# Mutating a nanobody against a PPOX class F420-dependent enzyme

The target is a PPOX class F420-dependent enzyme from Actinomycetes.

Target sequence: MVELNALVRARLAAPNFWHLATVNPDGSPQVTPMWVDVEGDHVMFNTSRGRVKEENLRRDPRVSLSCVAPENPYDRVEIRGRVVRFVEGDEAERCMDRLAKKYVGTDRYEWLVPGEQRVMVLVEPTRVRHVVGVEPFRPGILP

Starting nanobody, numbered sequentially: DVQLVESGGGLVQPGGSLRLSCAASESLSSIKALAWYRQGPGEQRELVAVIFIQDFTDYADSVKGRFTISRDNAKNMVYLLMSNLRPEDTAVYYCNRGKRSPWGQGTQVTVSS

A model of the two together, with the target as the first chain:
């Protein structure tokens, strides 16, 4: 397990948008945007049973996550890890409600598609890279 | 009081396309989630597609790959582009923020030979 420092924890805790990479059965990558959070020393996200990413992670627990800062696209975090836990049922739904509160501002997630069952996923980090390549942009000065 | 007005419905042949529009009475930039629902004859109203503030989208399995939800903040419009329409897509379509918000009149889509 790799430690998540305060800056990376803040990036996970704020309503930033992350891209999640998983491995398809043929070894090719799939990349999709995700709402995330931090739970203890784990990265947490929520998906649904039967989604490609959910099935990918049950077969191959390797995951990569990427996020750029909203105010500086050259301030980026990469997290490599593996899934260590899948949670279903009421706990997964409460997790989705927490994410809805963080990203949308509602007490409940109100957009469950028909037949959907939520899955909470916990990721143990194995490598964390935080890179800041340039100074933050200023309005009206950028190249 | 946000008002949402649906339009663009009509009669279309199977395999055809149609674009529904949802006009908002206030700025879309302050609305974090907006969705299309539909209600077929004798059926319950169901979620079809949702779009969130960063253009995250989700779709019912029955419409994935055929329908596209999008937004135009400058025009205060949300759209549902429907392609490869099937008779089972026949329904009244509604635009709404969430299930707890008041429903509009909807717009009828009929897919028939």
């Amino acid at each position: 397990m790799v430690e998540l420092n305060a800056l990376v924890r803040a990036r996970l805790a704020a309503p930033n948008f992350w891209h999640l990479a998983t491995v398809n059965p043929d070894g090719s990558p799939q990349v999709t945007p995700m709402w995330v959070d931090v739970e203890g020393d784990h990265v947490m996200f929520n998906t649904s049973r039967g989604r490609v990413k959910e099935e990918n992670l049950r077969r191959d627990p390797r995951v990569s996550l990427s996020c750029v800062a909203p105010e500086n696209p050259y301030d980026r975090v990469e997290i490599r890890g593996r899934v260590v836990r899948f949670v279903e049922g009421d706990e997964a739904e409460r997790c989705m409600d927490r994410l809805a509160k963080k990203y949308v501002g509602t007490d409940r997630y109100e957009w469950l598609v028909p037949g959907e069952q939520r899955v909470m996923v916990l990721v143990e980090p194995t490598r964390v890279r935080h890179v800041v390549g340039v100074e933050p942009f200023r309005p009206g000065i950028l190249p | 009081d946000v008002q949402l007005v649906e339009s663009g419905g009509g009669l279309v042949q199977p395999g055809g396309s149609l674009r529904l529009s949802c006009a908002a009475s206030e700025s879309l930039s302050s609305i974090k989630a907006l969705a299309w629902y539909r209600q077929g004859p004798g059926e319950q109203r169901e979620l079809v597609a949702v779009i969130f503030i960063q253009d995250f989208t989700d779709y019912a399995d029955s419409v994935k790959g055929r329908f596209t939800i999008s937004r135009d903040n400058a025009k205060n419009m949300v759209y549902l582009l429907m392609s490869n329409l099937r008779p089972e897509d026949t329904a009244v379509y509604y635009c709404n923020r969430g299930k707890r918000s008041p429903w509009g009149q909807g717009t009828q889509v009929t897919v028939s030979s």

All structures and binding outcomes here are computed predictions, not measurements.

## Ile53→Leu/Gly98→Lys

The nanobody's Ile53, in CDR2, has no stable contact, and Gly98, in CDR3, only grazes the target's Glu110 and Trp111. The double mutant should bind more avidly than the starting design, and becomes the current lead.

Leu53 brushes the target's Phe17, while Lys98 rests against Glu110 and Trp111, although the nanobody's Lys99 loses its backbone hydrogen bond to Glu110. Lysine plausibly suits this acidic and aromatic patch, but either mutation could contribute.

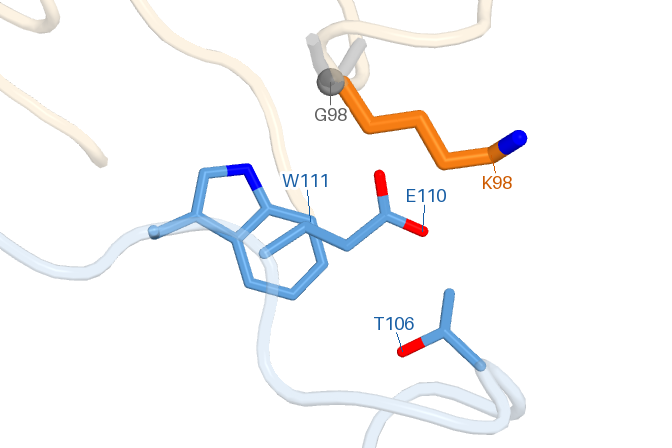
Gly98→Lys beside target Thr106, Glu110 and Trp111, with the old residue gray, the new one orange and the target blue. Here and below, any dashes link polar atoms that lie close in one sampled model; the text follows the consensus of the predictions, so the two can differ.

## Asp58→Asn/Lys98→Leu

Asp58, in CDR2, forms a salt bridge with the target's Arg51 but lies near the like-charged Glu116. Lys98 contacts the target's Glu110 and Trp111. Following these mutations, predicted binding is greatly reduced.

No reliable complex emerges. Both mutations remove a charge, and this candidate alone cannot separate their effects.

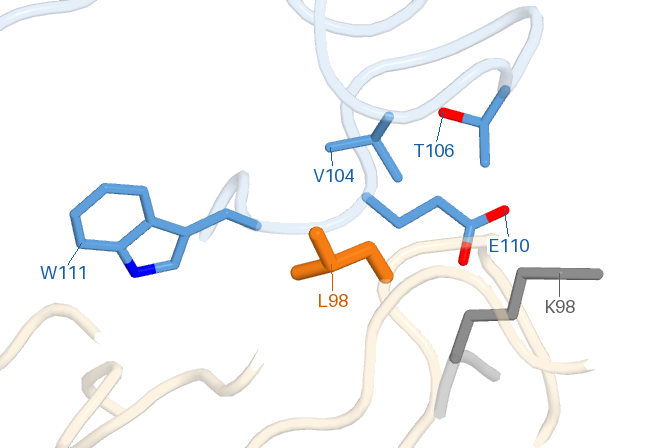
Lys98→Leu with target Val104, Thr106, Glu110 and Trp111.

## Asp58→Asn/Lys98→Gly

The same Asp58 and Lys98 contacts are at stake. If these mutations are made, binding is likely to be comparable, so the current lead stays.

Asn58 hydrogen-bonds to the target's Arg51 and Glu116, while Gly98 only skims Glu110 and Trp111. The nanobody's Lys99 regains its backbone bond to Glu110, and its Arg97 loses one to Trp111. This candidate differs from the previous one only at 98, implicating leucine in that collapse, perhaps through its branched, nonpolar shape.

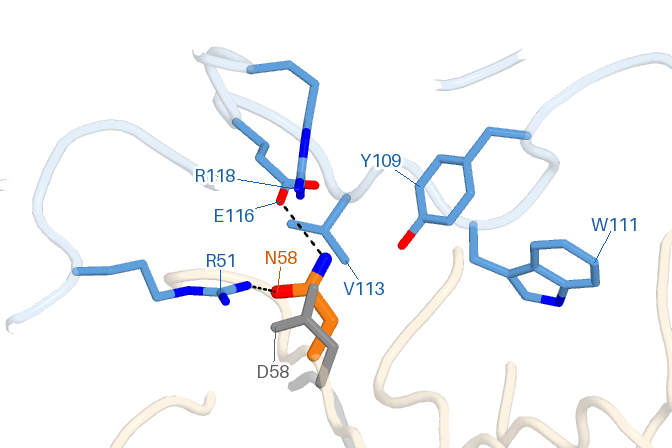
Asp58→Asn among target Arg51, Tyr109, Trp111, Val113, Glu116 and Arg118.

## Val50→Ala/Phe52→Gly

In CDR2, Val50 leans on the target's Trp111, and Phe52 nestles among Trp35, Val104, Tyr109 and Trp111. This mutant should bind far less avidly than the current lead.

The prediction finds no dependable binding mode. Shrinking both side chains probably hollows out a hydrophobic core.

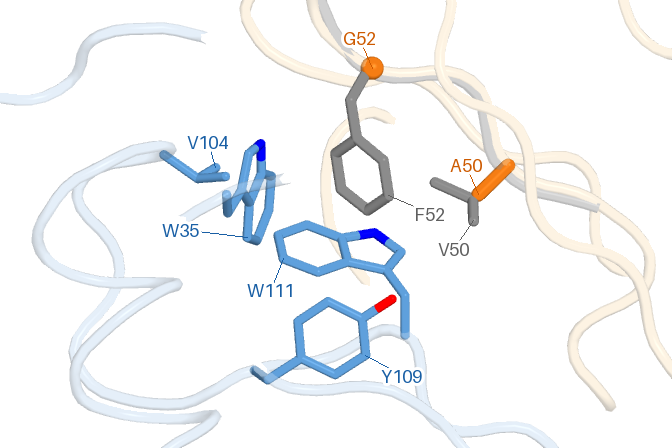
Val50→Ala/Phe52→Gly laid onto the earlier design's pose, with target Trp35, Val104, Tyr109 and Trp111.

## Phe52→His

Now only Phe52 changes, within the target's cluster of Trp35, Val104, Tyr109 and Trp111. Following this mutation, predicted binding is sharply reduced.

The nanobody cannot be placed with confidence. Histidine is aromatic but smaller and more polar, probably a poor match for these greasy surroundings.

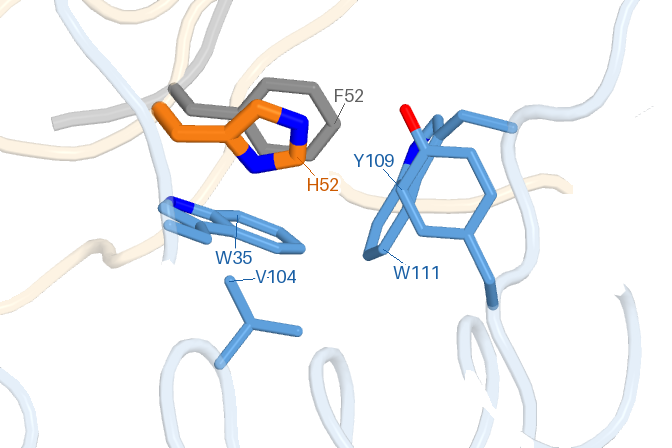
Phe52→His with target Trp35, Val104, Tyr109 and Trp111.

## Ala35→Pro

The nanobody's Ala35, in CDR1, lightly touches the target's Trp111. If it becomes proline, binding is likely to be much poorer.

Pro35 presses against Trp111, but the nanobody's Arg97 loses its backbone bond to that residue. A larger side chain may crowd the tryptophan, and proline may also strain the nanobody's backbone.

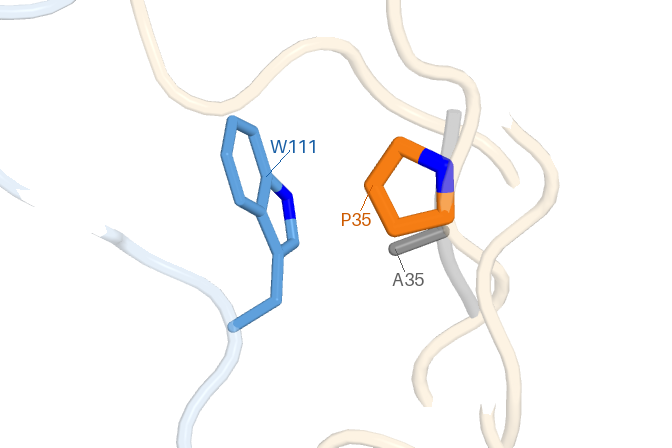
Ala35→Pro beside target Trp111.

## Phe52→Trp

Tryptophan replaces the phenyl ring that contacts the target's Trp35, Val104, Tyr109 and Trp111. The mutant should bind much less avidly than the current lead.

No credible docking results. The indole is probably too large, suggesting that this site selects for shape as well as hydrophobicity.

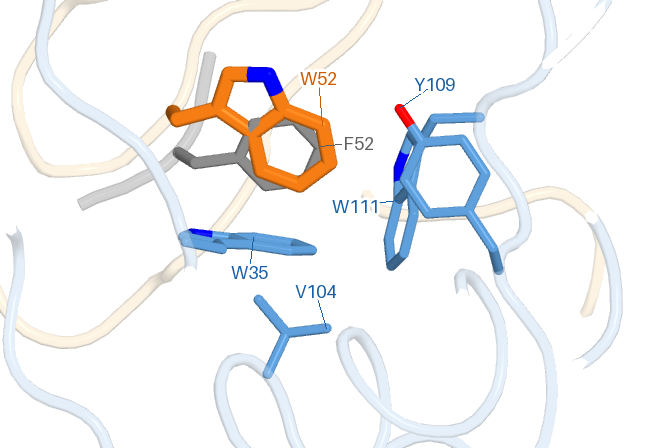
Phe52→Trp with target Trp35, Val104, Tyr109 and Trp111.

## Phe56→Met

Phe56, in CDR2, covers the target's Phe17, Pro33, Met34 and Trp35. Following this mutation, predicted binding is enhanced, and the candidate becomes the current lead.

Met56 keeps the same partners, and its flexible chain may fit them more easily than a rigid ring. CDR3 also shifts: Lys99 regains its backbone bond to the target's Glu110, Lys98 leaves Glu110, and Arg97 loses its bond to the target's Trp111.

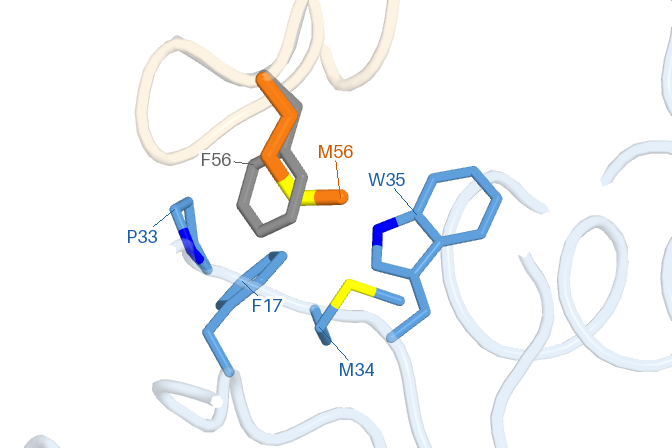
Phe56→Met against target Phe17, Pro33, Met34 and Trp35.

## Lys32→Tyr/Tyr59→Met

Lys32, in CDR1, lies against the target's Val104, and Tyr59, in CDR2, grazes Val113. If both are replaced, binding is likely to be far poorer.

Tyr32 reaches the target's Trp35, Val104 and Trp111, while Met59 still only grazes Val113. The nanobody's Leu47, Arg97 and Lys98 gain contacts, and its Leu53 leaves the target's Phe17. These mostly added contacts do not explain the loss.

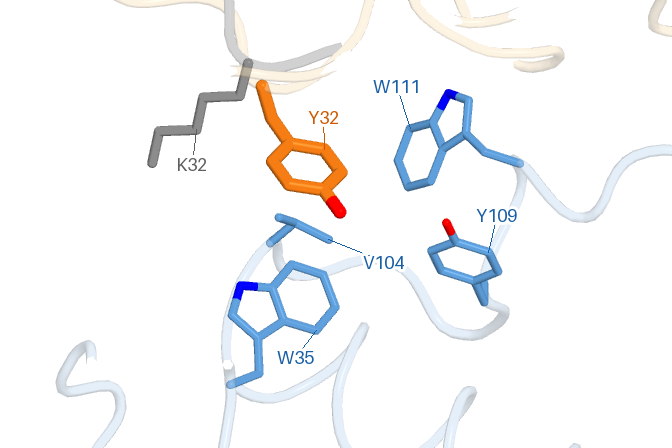
Lys32→Tyr with target Trp35, Val104, Tyr109 and Trp111, the old binder laid onto the new pose.

## Gln54→Met/Asp58→Asn

Gln54, in CDR2, contacts the target's Phe17, and Asp58 still sits between Arg51 and Glu116. This mutant should bind more avidly than the current lead, and replaces it.

Met54 spans the target's Phe17 and Pro33, extending the nonpolar contact. Asn58 hydrogen-bonds to Arg51, Glu116 and the backbone of Trp111. A neutral amide can serve both charges without repelling either, though the gain cannot be assigned to one mutation.

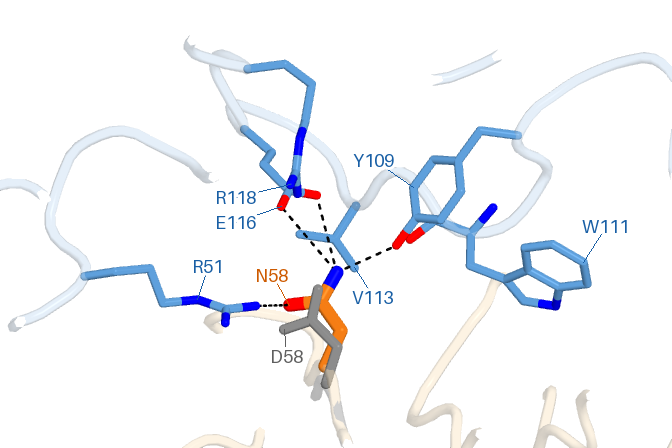
Asp58→Asn in this candidate, among target Arg51, Tyr109, Trp111, Val113, Glu116 and Arg118.

## Ala35→Val/Lys98→Tyr

The nanobody's Ala35 skims the target's Trp111, and Lys98 now rests on the target's Thr106. Following these mutations, predicted binding is reduced.

Val35 and Tyr98 both press on Trp111, and the nanobody's Lys99 loses its backbone bond to the target's Glu110. Extra bulk around the tryptophan may unsettle that loop.

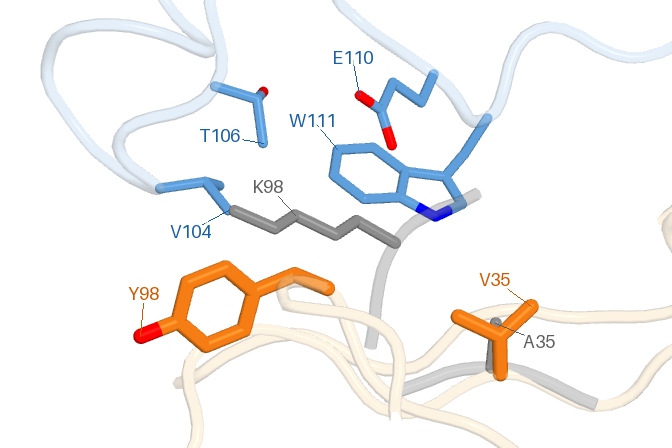
Ala35→Val/Lys98→Tyr with target Val104, Thr106, Glu110 and Trp111.

## Val50→Gln

Val50 sits against the target's Trp111. If it becomes glutamine, binding is likely to be much poorer.

Gln50 still contacts the ring, but the nanobody's Asn58 loses its bond to the Trp111 backbone. A longer, polar side chain seems ill suited to this nonpolar spot.

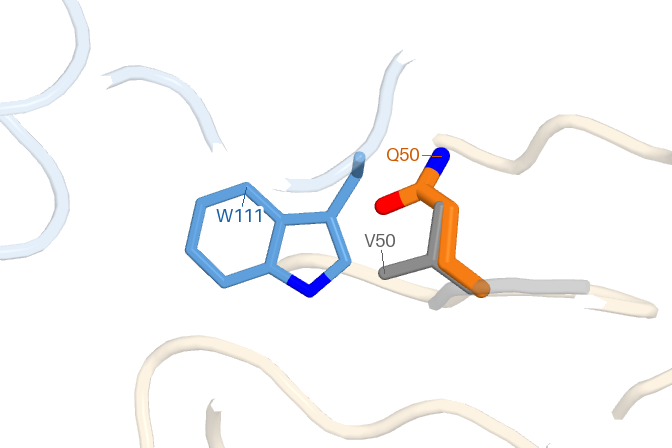
Val50→Gln beside target Trp111.

## Ala35→Ile/Lys98→Asn

Again the mutations replace Ala35, at the edge of the target's Trp111, and Lys98, on the target's Thr106. The mutant should bind less avidly than the current lead.

Ile35 meets Trp111, Asn98 finds no lasting partner, and the nanobody's Lys99 loses its bond to the target's Glu110. Every enlargement at 35 accompanies a predicted loss, hinting at limited room, although only proline is tested alone.

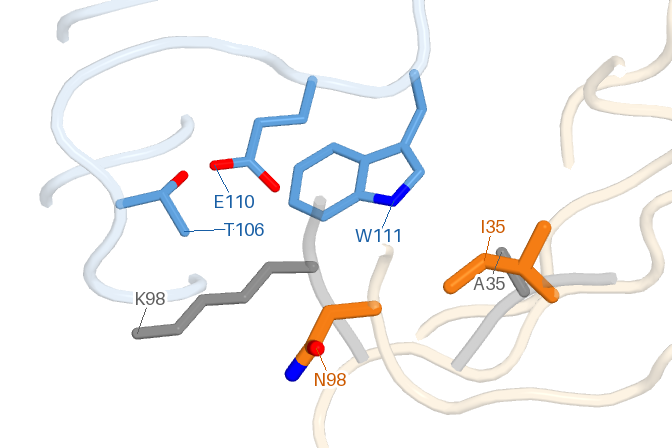
Ala35→Ile/Lys98→Asn with target Thr106, Glu110 and Trp111.

## Met56→Ile

In the current lead, Met56 touches the target's Phe17, Pro33 and Trp35. Following this mutation, predicted binding is essentially unaltered, and methionine stays.

Ile56 keeps Phe17 and Pro33 and trades Trp35 for Met34. The patch apparently accepts medium-sized nonpolar side chains of differing shape.

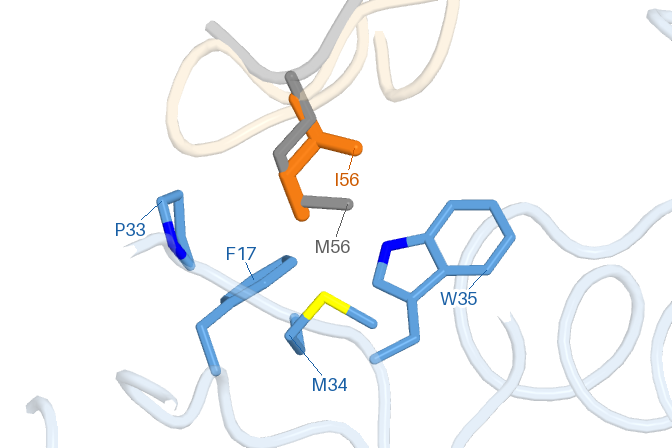
Met56→Ile against target Phe17, Pro33, Met34 and Trp35.

## Phe52→Tyr

This mutation adds a hydroxyl to the ring held by the target's Trp35, Val104, Tyr109 and Trp111. If it is made, binding is likely to be poorer.

Tyr52 keeps the aromatic partners and hydrogen-bonds to Tyr109, but loses Val104. The new bond probably does not repay the disturbed fit and the burial of a polar group.

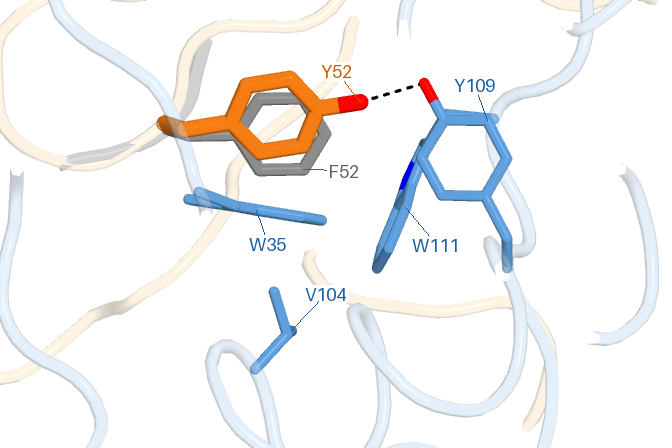
Phe52→Tyr with target Trp35, Val104, Tyr109 and Trp111.

## Leu53→Tyr

Leu53 lies against the target's Phe17. The tyrosine mutant should bind less avidly than the current lead.

Tyr53 also contacts Phe17 but gains no new partner, while the nanobody's Lys98 leaves the target's Thr106. The contacts offer no clear cause.

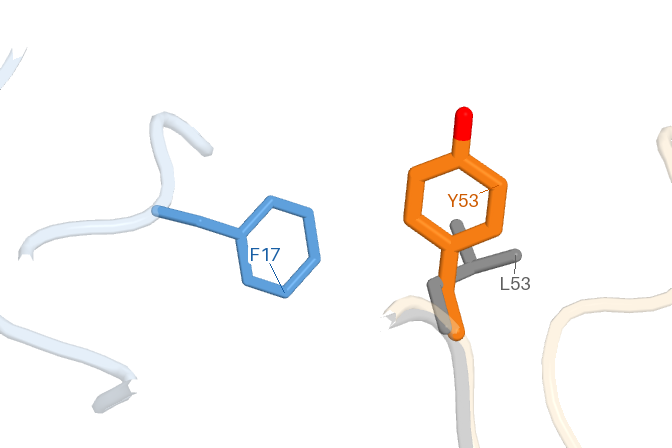
Leu53→Tyr beside target Phe17.

## The final design

The best design is the Gln54→Met/Asp58→Asn candidate, which also carries Ile53→Leu, Phe56→Met and Gly98→Lys. Its interface is confidently modelled, and it is predicted to bind far better than the starting nanobody.

Final sequence: DVQLVESGGGLVQPGGSLRLSCAASESLSSIKALAWYRQGPGEQRELVAVIFLMDMTNYADSVKGRFTISRDNAKNMVYLLMSNLRPEDTAVYYCNRKKRSPWGQGTQVTVSS

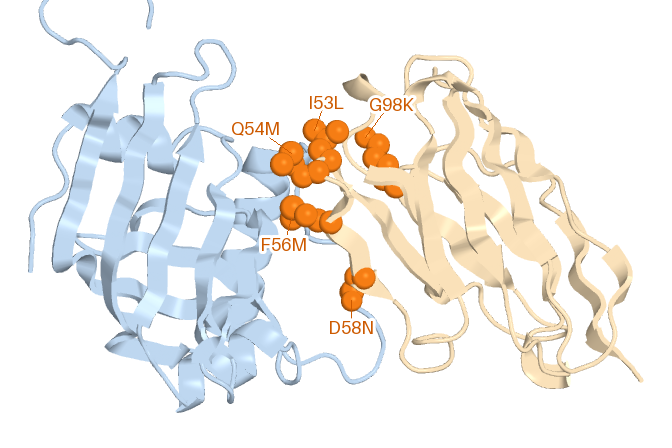
The final complex, with the target pale blue, the nanobody pale orange and the mutated side chains as orange spheres.

## What the target wants from a binder

The predictions favor a closely fitted hydrophobic core. The nanobody's Phe52 sits among the target's Trp35, Val104, Tyr109 and Trp111, and every replacement tried fares worse. Its Ala33, Leu47 and Val50 also contact Trp111, and Lys32 rests on Val104. Position 50 appears to need a compact nonpolar side chain, and position 35 a small one.

The target's Phe17 and Pro33 patch favors aliphatic side chains: leucine at nanobody position 53, methionine at 54, and methionine or isoleucine at 56. Between the target's Arg51 and Glu116, the favored design places a neutral asparagine at 58. In CDR3, it keeps Lys98 on the target's Thr106 and a backbone hydrogen bond from Lys99 to Glu110.

The predictions argue against extra bulk or polarity around Trp111, leucine at 98 and tyrosine at 53. Several candidates add contacts yet lose predicted affinity, so fit appears to matter more than the amount of contact.